# Substitutions in a minibinder against a JAB domain protein

The surface covered by the binder was a largely hydrophobic patch, formed by two helices and their adjoining loops and rimmed with charged side chains. It belonged to a JAB domain-containing protein from Verrucomicrobiaceae.

Target sequence: MRFIVKDFKAVQVETSPRLTFDSADTPEGIYRFYTGNITNDPAYEADKERVIVVTYNTRLQITGWNLVSLGGLAEATCHPREVFRPVIVRAAHGFVLVHNHPSGDPSPSCADTRITRAIKDAADLLKINLLDHVIIGAPAPGRTPYYSFREGGMI

Starting binder, 68 residues: VRRRLRTYRSYAEAAMRRVPSNPELRRLLRELRSFEDDDDDDDDDIEALVDELADQLWAIAEERARRR

Backbone model:
Amino acid sequence: MRFIVKDFKAVQVETSPRLTFDSADTPEGIYRFYTGNITNDPAYEADKERVIVVTYNTRLQITGWNLVSLGGLAEATCHPREVFRPVIVRAAHGFVLVHNHPSGDPSPSCADTRITRAIKDAADLLKINLLDHVIIGAPAPGRTPYYSFREGGMI
Amino acid sequence: VRRRLRTYRSYAEAAMRRVPSNPELRRLLRELRSFEDDDDDDDDDIEALVDELADQLWAIAEERARRR
Repeated sequence: MRFIVKDFKAVQVETSPRLTFDSADTPEGIYRFYTGNITNDPAYEADKERVIVVTYNTRLQITGWNLVSLGGLAEATCHPREVFRPVIVRAAHGFVLVHNHPSGDPSPSCADTRITRAIKDAADLLKINLLDHVIIGAPAPGRTPYYSFREGGMI
Repeated sequence: VRRRLRTYRSYAEAAMRRVPSNPELRRLLRELRSFEDDDDDDDDDIEALVDELADQLWAIAEERARRR
């Protein structure tokens, strides 16, 4: 952990067996991980868009997460290199991108789609598994509070 | 740290299949193999090597994406 903490001074999250949802590798599991562990931080600001990377071992257990960007997935605020650095450092089997839309609408933008494809192409080249990209929104009648790129067929 | 060395090597080997003439990646792979053979290596040295590996792997992926 100290090795990883030194690489990612901005954010460190403890991986814990008590985070064992029924599955943390499903879109619903990722949503529960985010709302149960990240939004509970006293420093969390619901009105700001943030991008995190969640890393997984070969047993699909979460090994950690890192804040990558405050400001969404636009190239000016989220550099794909910063996504891969924690993935490589932790020797992750796979990873999930997660970001929130403060509006509450989890629908992906064109920019979200473009950078997700770029990250997927890079991950494939390196044989590292991009398991999903999940956008976190807010509960609304008749709509799930998240969007999954994997379930949407976009990756 | 030592459990992760094999995984770091795997990432580097996947990239080497794409750019076998890259001298920095070849050097990094050689250093990774050296650390796997030596039980006395410093964790700080391994950390520095991994950071450099991450930069090189991303540079390779970005260049290949631009080509198509």

Nothing here was measured; every structure and outcome was computed.

The binder's first helix lay along target I88–A92 and L125–I128, while its third crossed target P80–V89 and A122–L126. Each design was made from, and compared with, the best sequence so far, called the parent sequence. All substitutions were in the binder, and residues numbered above 68 are always the target's.

## Design 1: R4→I + A14→F

In the first helix, R4 lay against target R90 and A91, and A14 against L126 and K127. Carrying R4→I + A14→F, the binder was predicted to bind less well than the parent sequence. Neither new residue could be placed reliably. Phenylalanine may have been too bulky for the alanine's site, but the two effects could not be separated.

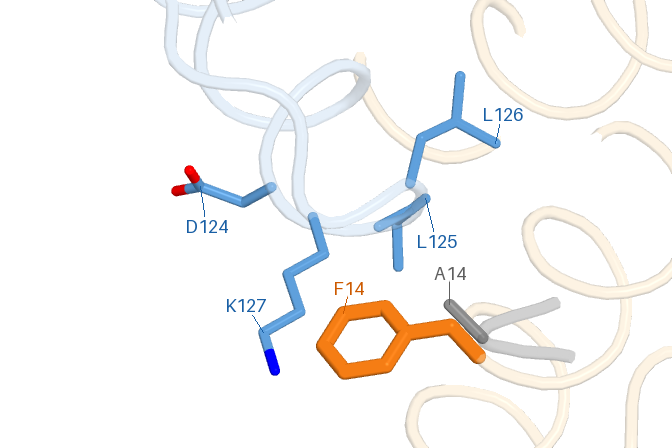
A14→F beside target D124, L125, L126 and K127, with the old side chain gray, the new one orange and target residues blue. Throughout, dashed lines are the polar contacts of just the one model drawn; some don't hold up in repeat predictions, and the text doesn't count them.

## Design 2: W58→I

W58, in the third helix, touched target P80, R81, F84 and A122. Here W58→I raised predicted binding greatly, and it entered the parent sequence. Isoleucine rested against R81 and R85, and binder A61 gained contact with F84. The smaller hydrophobic side chain probably let the helix seat better than the indole had.

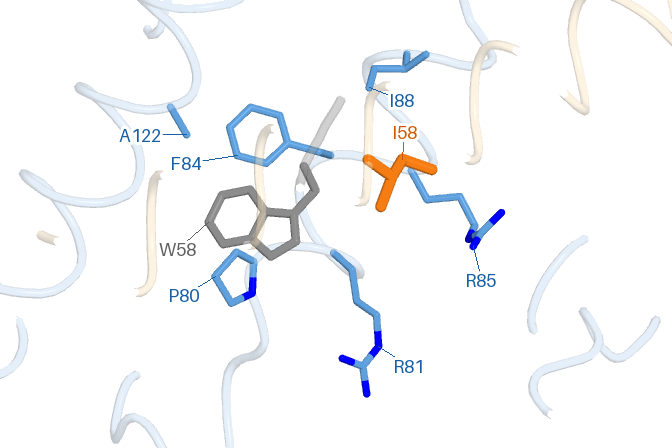
W58→I among target P80, R81, F84, R85, I88 and A122.

## Design 3: Y8→K

Y8, in the first helix, hydrogen-bonded to the backbone of target V89 and touched A91. After Y8→K, the binder was expected to bind far more loosely. The model found no dependable placement, plausibly because a flexible, charged chain was a poor replacement for a ring on this nonpolar surface.

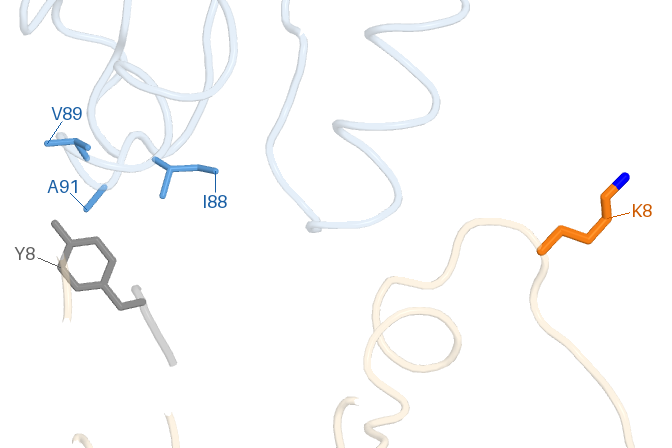
Y8→K, laid onto the earlier design's pose, with target I88, V89 and A91.

## Design 4: R17→N

R17, in the first helix, held its positive charge near that of target K127. The prediction for R17→N: essentially no change in binding, and the parent sequence stayed. Asparagine made no lasting contact, and binder A61 and A65 lost target F84 and P80, respectively. Any relief from repulsion was apparently small or offset.

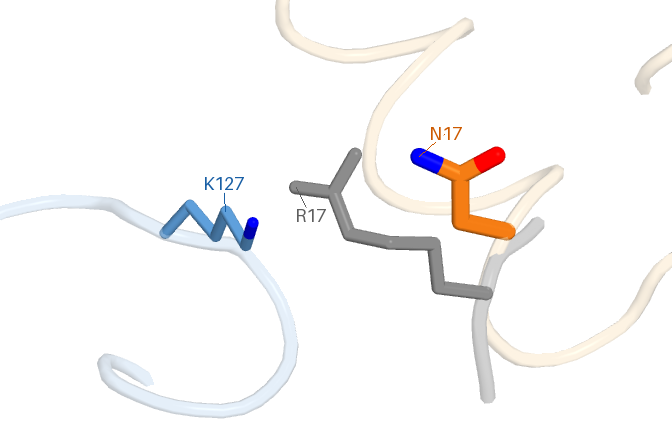
R17→N near target K127.

## Design 5: Y8→Q

Glutamine replaced the tyrosine that touched target A91 and bonded to the V89 backbone. Carrying Y8→Q, the binder was severely impaired in modelled binding relative to the parent sequence. Its position was again uncertain. Since a neutral hydrogen-bonding residue also failed, loss of the ring seemed a better explanation than lysine's charge.

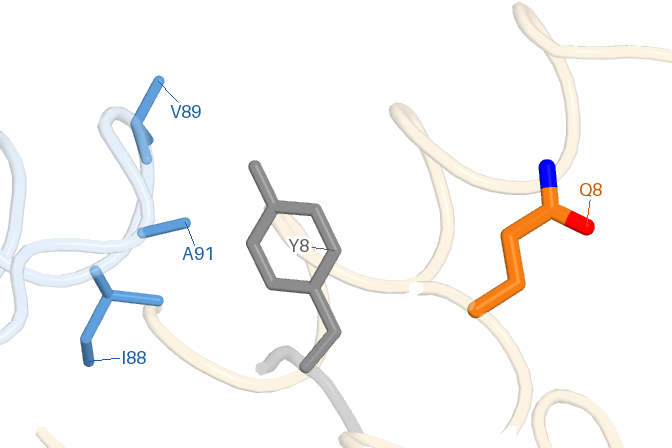
Y8→Q, superimposed on the earlier design's pose, with target I88, V89 and A91.

## Design 6: R64→A

R64, late in the third helix, lay across target D121, A122 and L125. Here R64→A kept predicted binding about steady and was not retained. Alanine reached only A122, suggesting that arginine's other contacts had brought little net benefit.

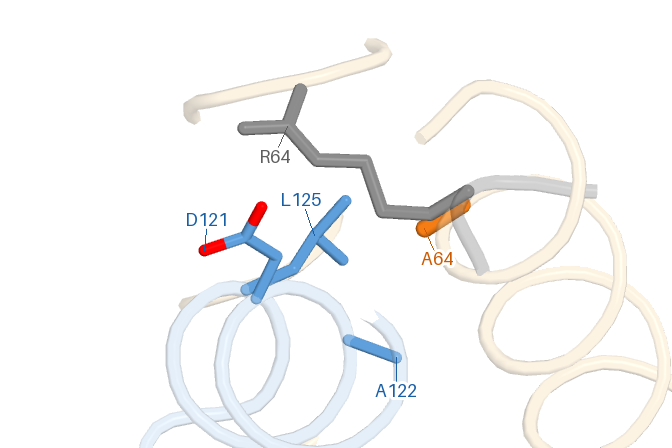
R64→A opposite target D121, A122 and L125.

## Design 7: Y11→L + R68→E

Y11, in the first helix, contacted target I88, A91 and I128 and hydrogen-bonded to the A92 backbone. Terminal R68 touched A118 and formed a salt bridge with D121. After Y11→L + R68→E, computed binding was much looser. Leucine kept only I128, glutamate faced the like charge of D121, and the binder shifted, losing contacts at A14, A61 and A65. Either substitution could have been responsible.

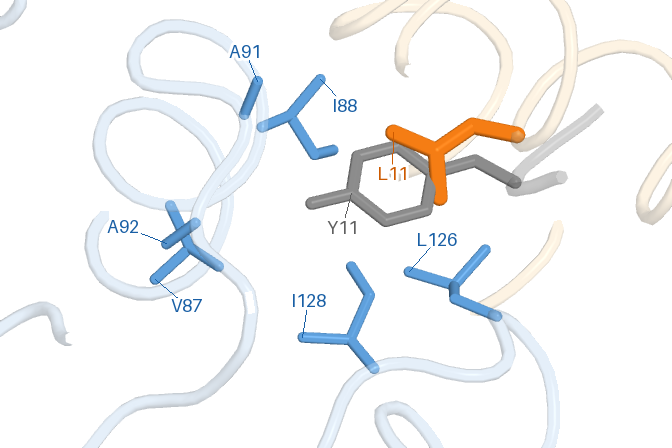
Y11→L among target V87, I88, A91, A92, L126 and I128.

## Design 8: R18→T + R64→Y

R18, in the first helix, touched target L125, while R64 covered D121, A122 and L125. The prediction for R18→T + R64→Y: a better binder, which became the parent sequence. Both new residues kept those partners. Binder A15 gained packing and a backbone hydrogen bond with L125, and Y11 traded I88 for L126, although R4 lost A91 and Y8 its bond to V89. Less charge around the leucine may have helped, but neither substitution was tested alone.

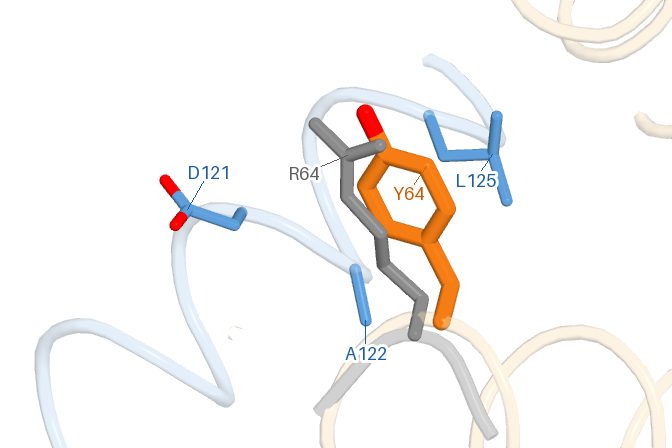
R64→Y against target D121, A122 and L125.

## Design 9: R4→A + A65→K

R4 now hydrogen-bonded to the backbone of target V89, and A65, in the third helix, sat against P80 and A118. Carrying R4→A + A65→K, the binder was predicted to be far weaker than the parent sequence. Alanine only grazed A91, lysine kept just A118, and the binder moved, taking Y8 off I88. The lost hydrogen bond, crowding by lysine, or both may have been the cause.

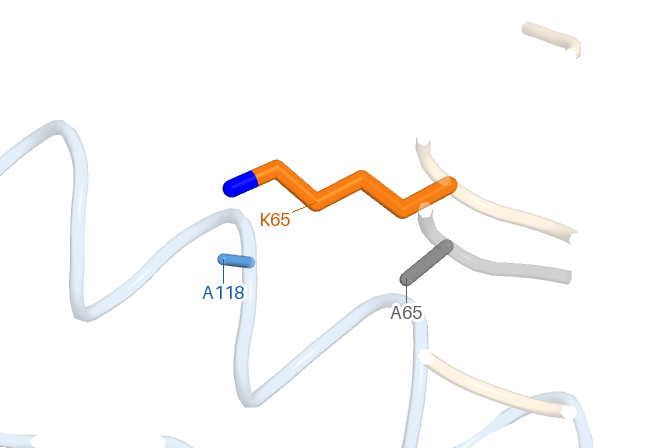
A65→K beside target A118, with the old binder laid onto the new pose.

## Design 10: A59→D + R68→Q

A59, in the third helix, had no stable partner, and R68 touched target D121. Here A59→D + R68→Q left computed binding about level, and the pair was not kept. Aspartate formed a salt bridge with R81, and glutamine stayed against D121. The first helix regained contacts around I88–A91 but gave up some at L125 and L126, perhaps an even exchange.

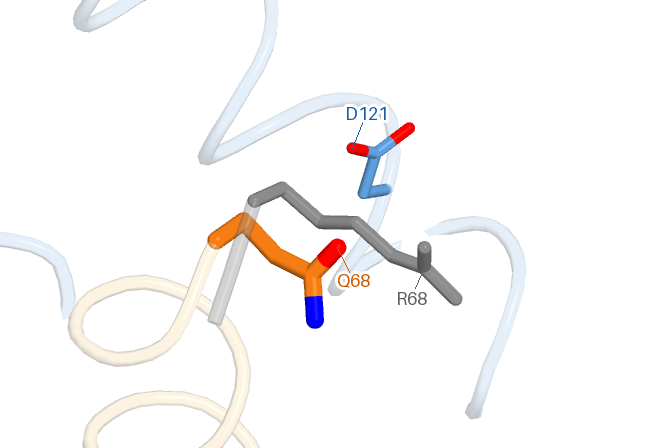
R68→Q next to target D121.

## Design 11: Y8→K

In this parent sequence, Y8 rested on target I88 and hydrogen-bonded to its backbone. After Y8→K, the binder was again expected to bind much more loosely. It could not be positioned with confidence, so the need for tyrosine appeared to persist despite its change of partner.

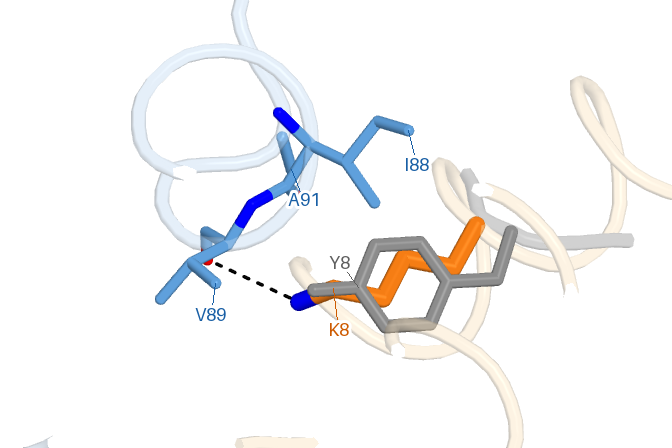
Y8→K near target I88, V89 and A91.

## Design 12: D55→E

D55, in the third helix, formed a salt bridge with target R2. The modelled result of D55→E: no appreciable change in binding, so aspartate stayed. The longer glutamate paired with target R85 instead, presumably swapping one ion pair for another of similar worth.

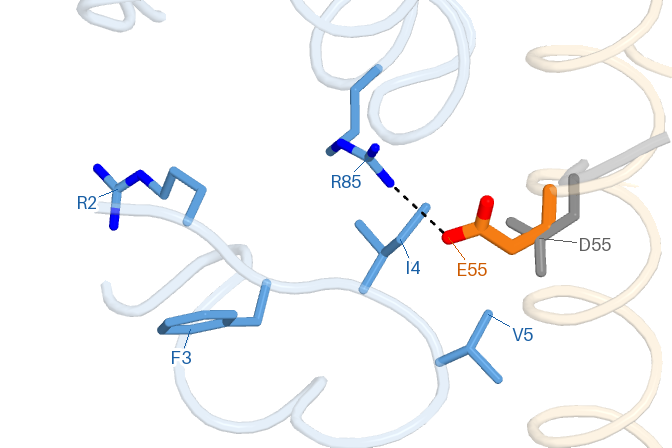
D55→E with target R2, F3, I4, V5 and R85.

## Design 13: A59→D

A59, which made no consistent target contact, was now changed alone. Carrying A59→D, the binder was about equal to the parent sequence in predicted binding and did not replace it. The bridge to target R81 and the first-helix rearrangement of design 10 both recurred. The ion pair may barely have repaid the cost of stripping water from its charges.

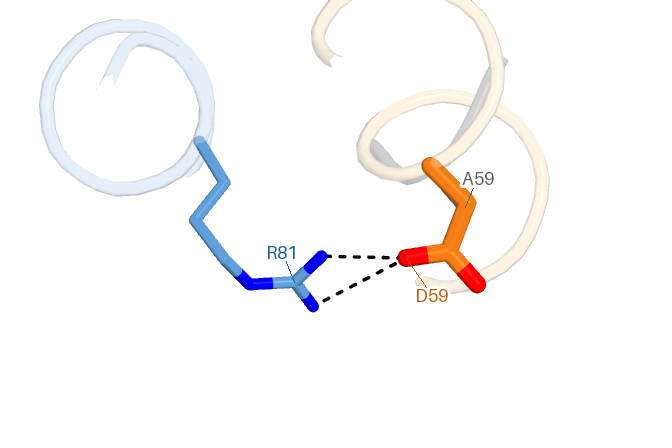
A59→D facing target R81.

## Design 14: D41→A + R68→Q

D41 lay in the binder's acidic loop without a steady target partner, while R68 touched target D121. Here D41→A + R68→Q raised predicted binding, and both were carried forward. A41 made no lasting contact either, and glutamine moved to A118. Binder R4 regained A91 and Y11 returned from L126 to I88, while A15 released L125. These contacts did not clearly explain the gain. R68→Q had added nothing evident alongside A59→D, which hinted at a role for the loop, but D41→A was never isolated.

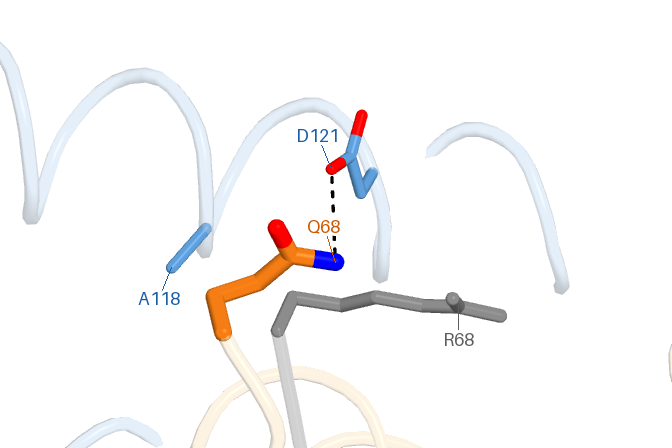
R68→Q beside target A118 and D121.

## Design 15: T7→R + Y8→K

In the first helix, T7 touched target A91, and Y8 contacted I88 and A91 while bonding to the I88 backbone. After T7→R + Y8→K, modelled binding was far looser. Arginine reached A91 and H93, lysine reached V89, and each made a backbone hydrogen bond. However, the binder shifted and Y11 lost I88, so the new polar contacts apparently could not replace aromatic packing.

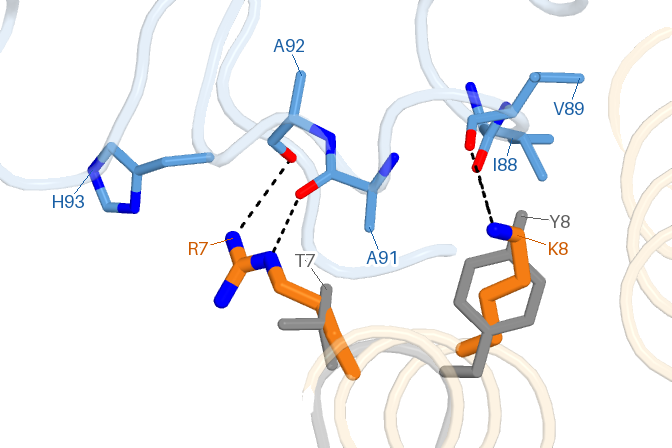
T7→R + Y8→K with target I88, V89, A91, A92 and H93.

## Design 16: T7→R

T7, resting on target A91, was replaced with Y8 left intact. The prediction for T7→R: a worse binder, though less so than design 15, implying that Y8→K had added to that loss. Arginine touched A91 and H93, but the binder moved, and both Y8 and I58 came off I88. The long side chain may have disturbed their seating.

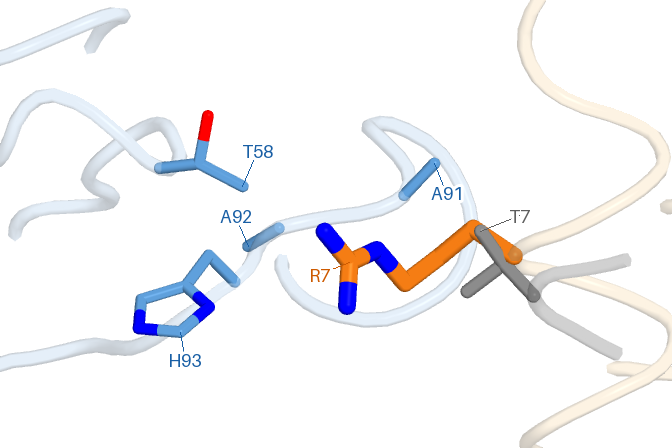
T7→R near target T58, A91, A92 and H93.

## Design 17: T7→R + A59→D

This design changed both T7, against target A91, and the unpartnered A59. Carrying T7→R + A59→D, the binder was impaired in computed binding relative to the parent sequence. Arginine again met A91 and H93, and aspartate paired with R81, but Y8 once more lost I88. The salt bridge seemingly could not compensate.

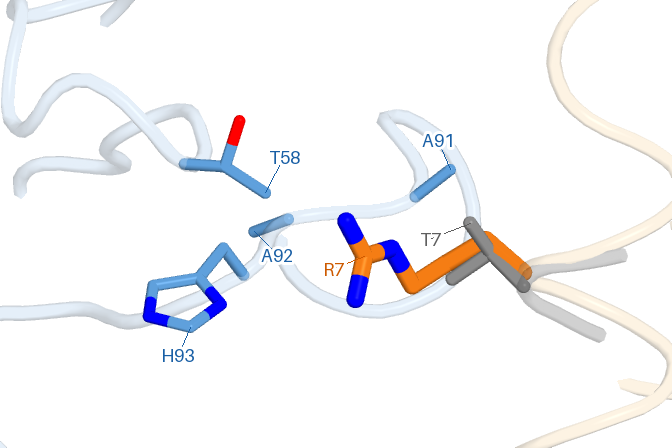
T7→R in the double substitution, with target T58, A91, A92 and H93.

## The final design and what the target wants

Design 14 was the best overall, carrying R18→T + D41→A + W58→I + R64→Y + R68→Q. It was predicted to bind far better than the start, through a confidently modelled interface.

Final binder: VRRRLRTYRSYAEAAMRTVPSNPELRRLLRELRSFEDDDDADDDDIEALVDELADQLIAIAEEYARRQ

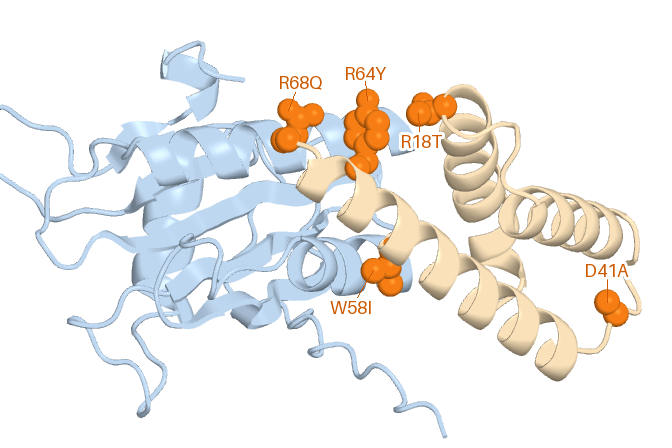
The whole final complex, with the target pale blue, the binder pale orange and side chains that differ from the start as orange spheres.

The predictions favored a binder that enclosed target I88 with Y8, Y11, L57 and I58. Tyrosines at 8 and 11 supplied both ring packing and hydrogen bonds to the target backbone, with the firmer evidence at 8. At 58, compact isoleucine was strongly preferred to tryptophan. T18 with Y64 suited the surface around target L125, and A41 with Q68 also helped, each shown only as a pair.

The predictions disfavored lysine or glutamine at 8 and arginine at 7. They also argued for keeping R4, leaving A14 and A65 small and avoiding an acid at 68, although that evidence came from double substitutions. Adding or exchanging salt bridges at the rim brought little; what the models appeared to reward was a close fit over the hydrophobic patch.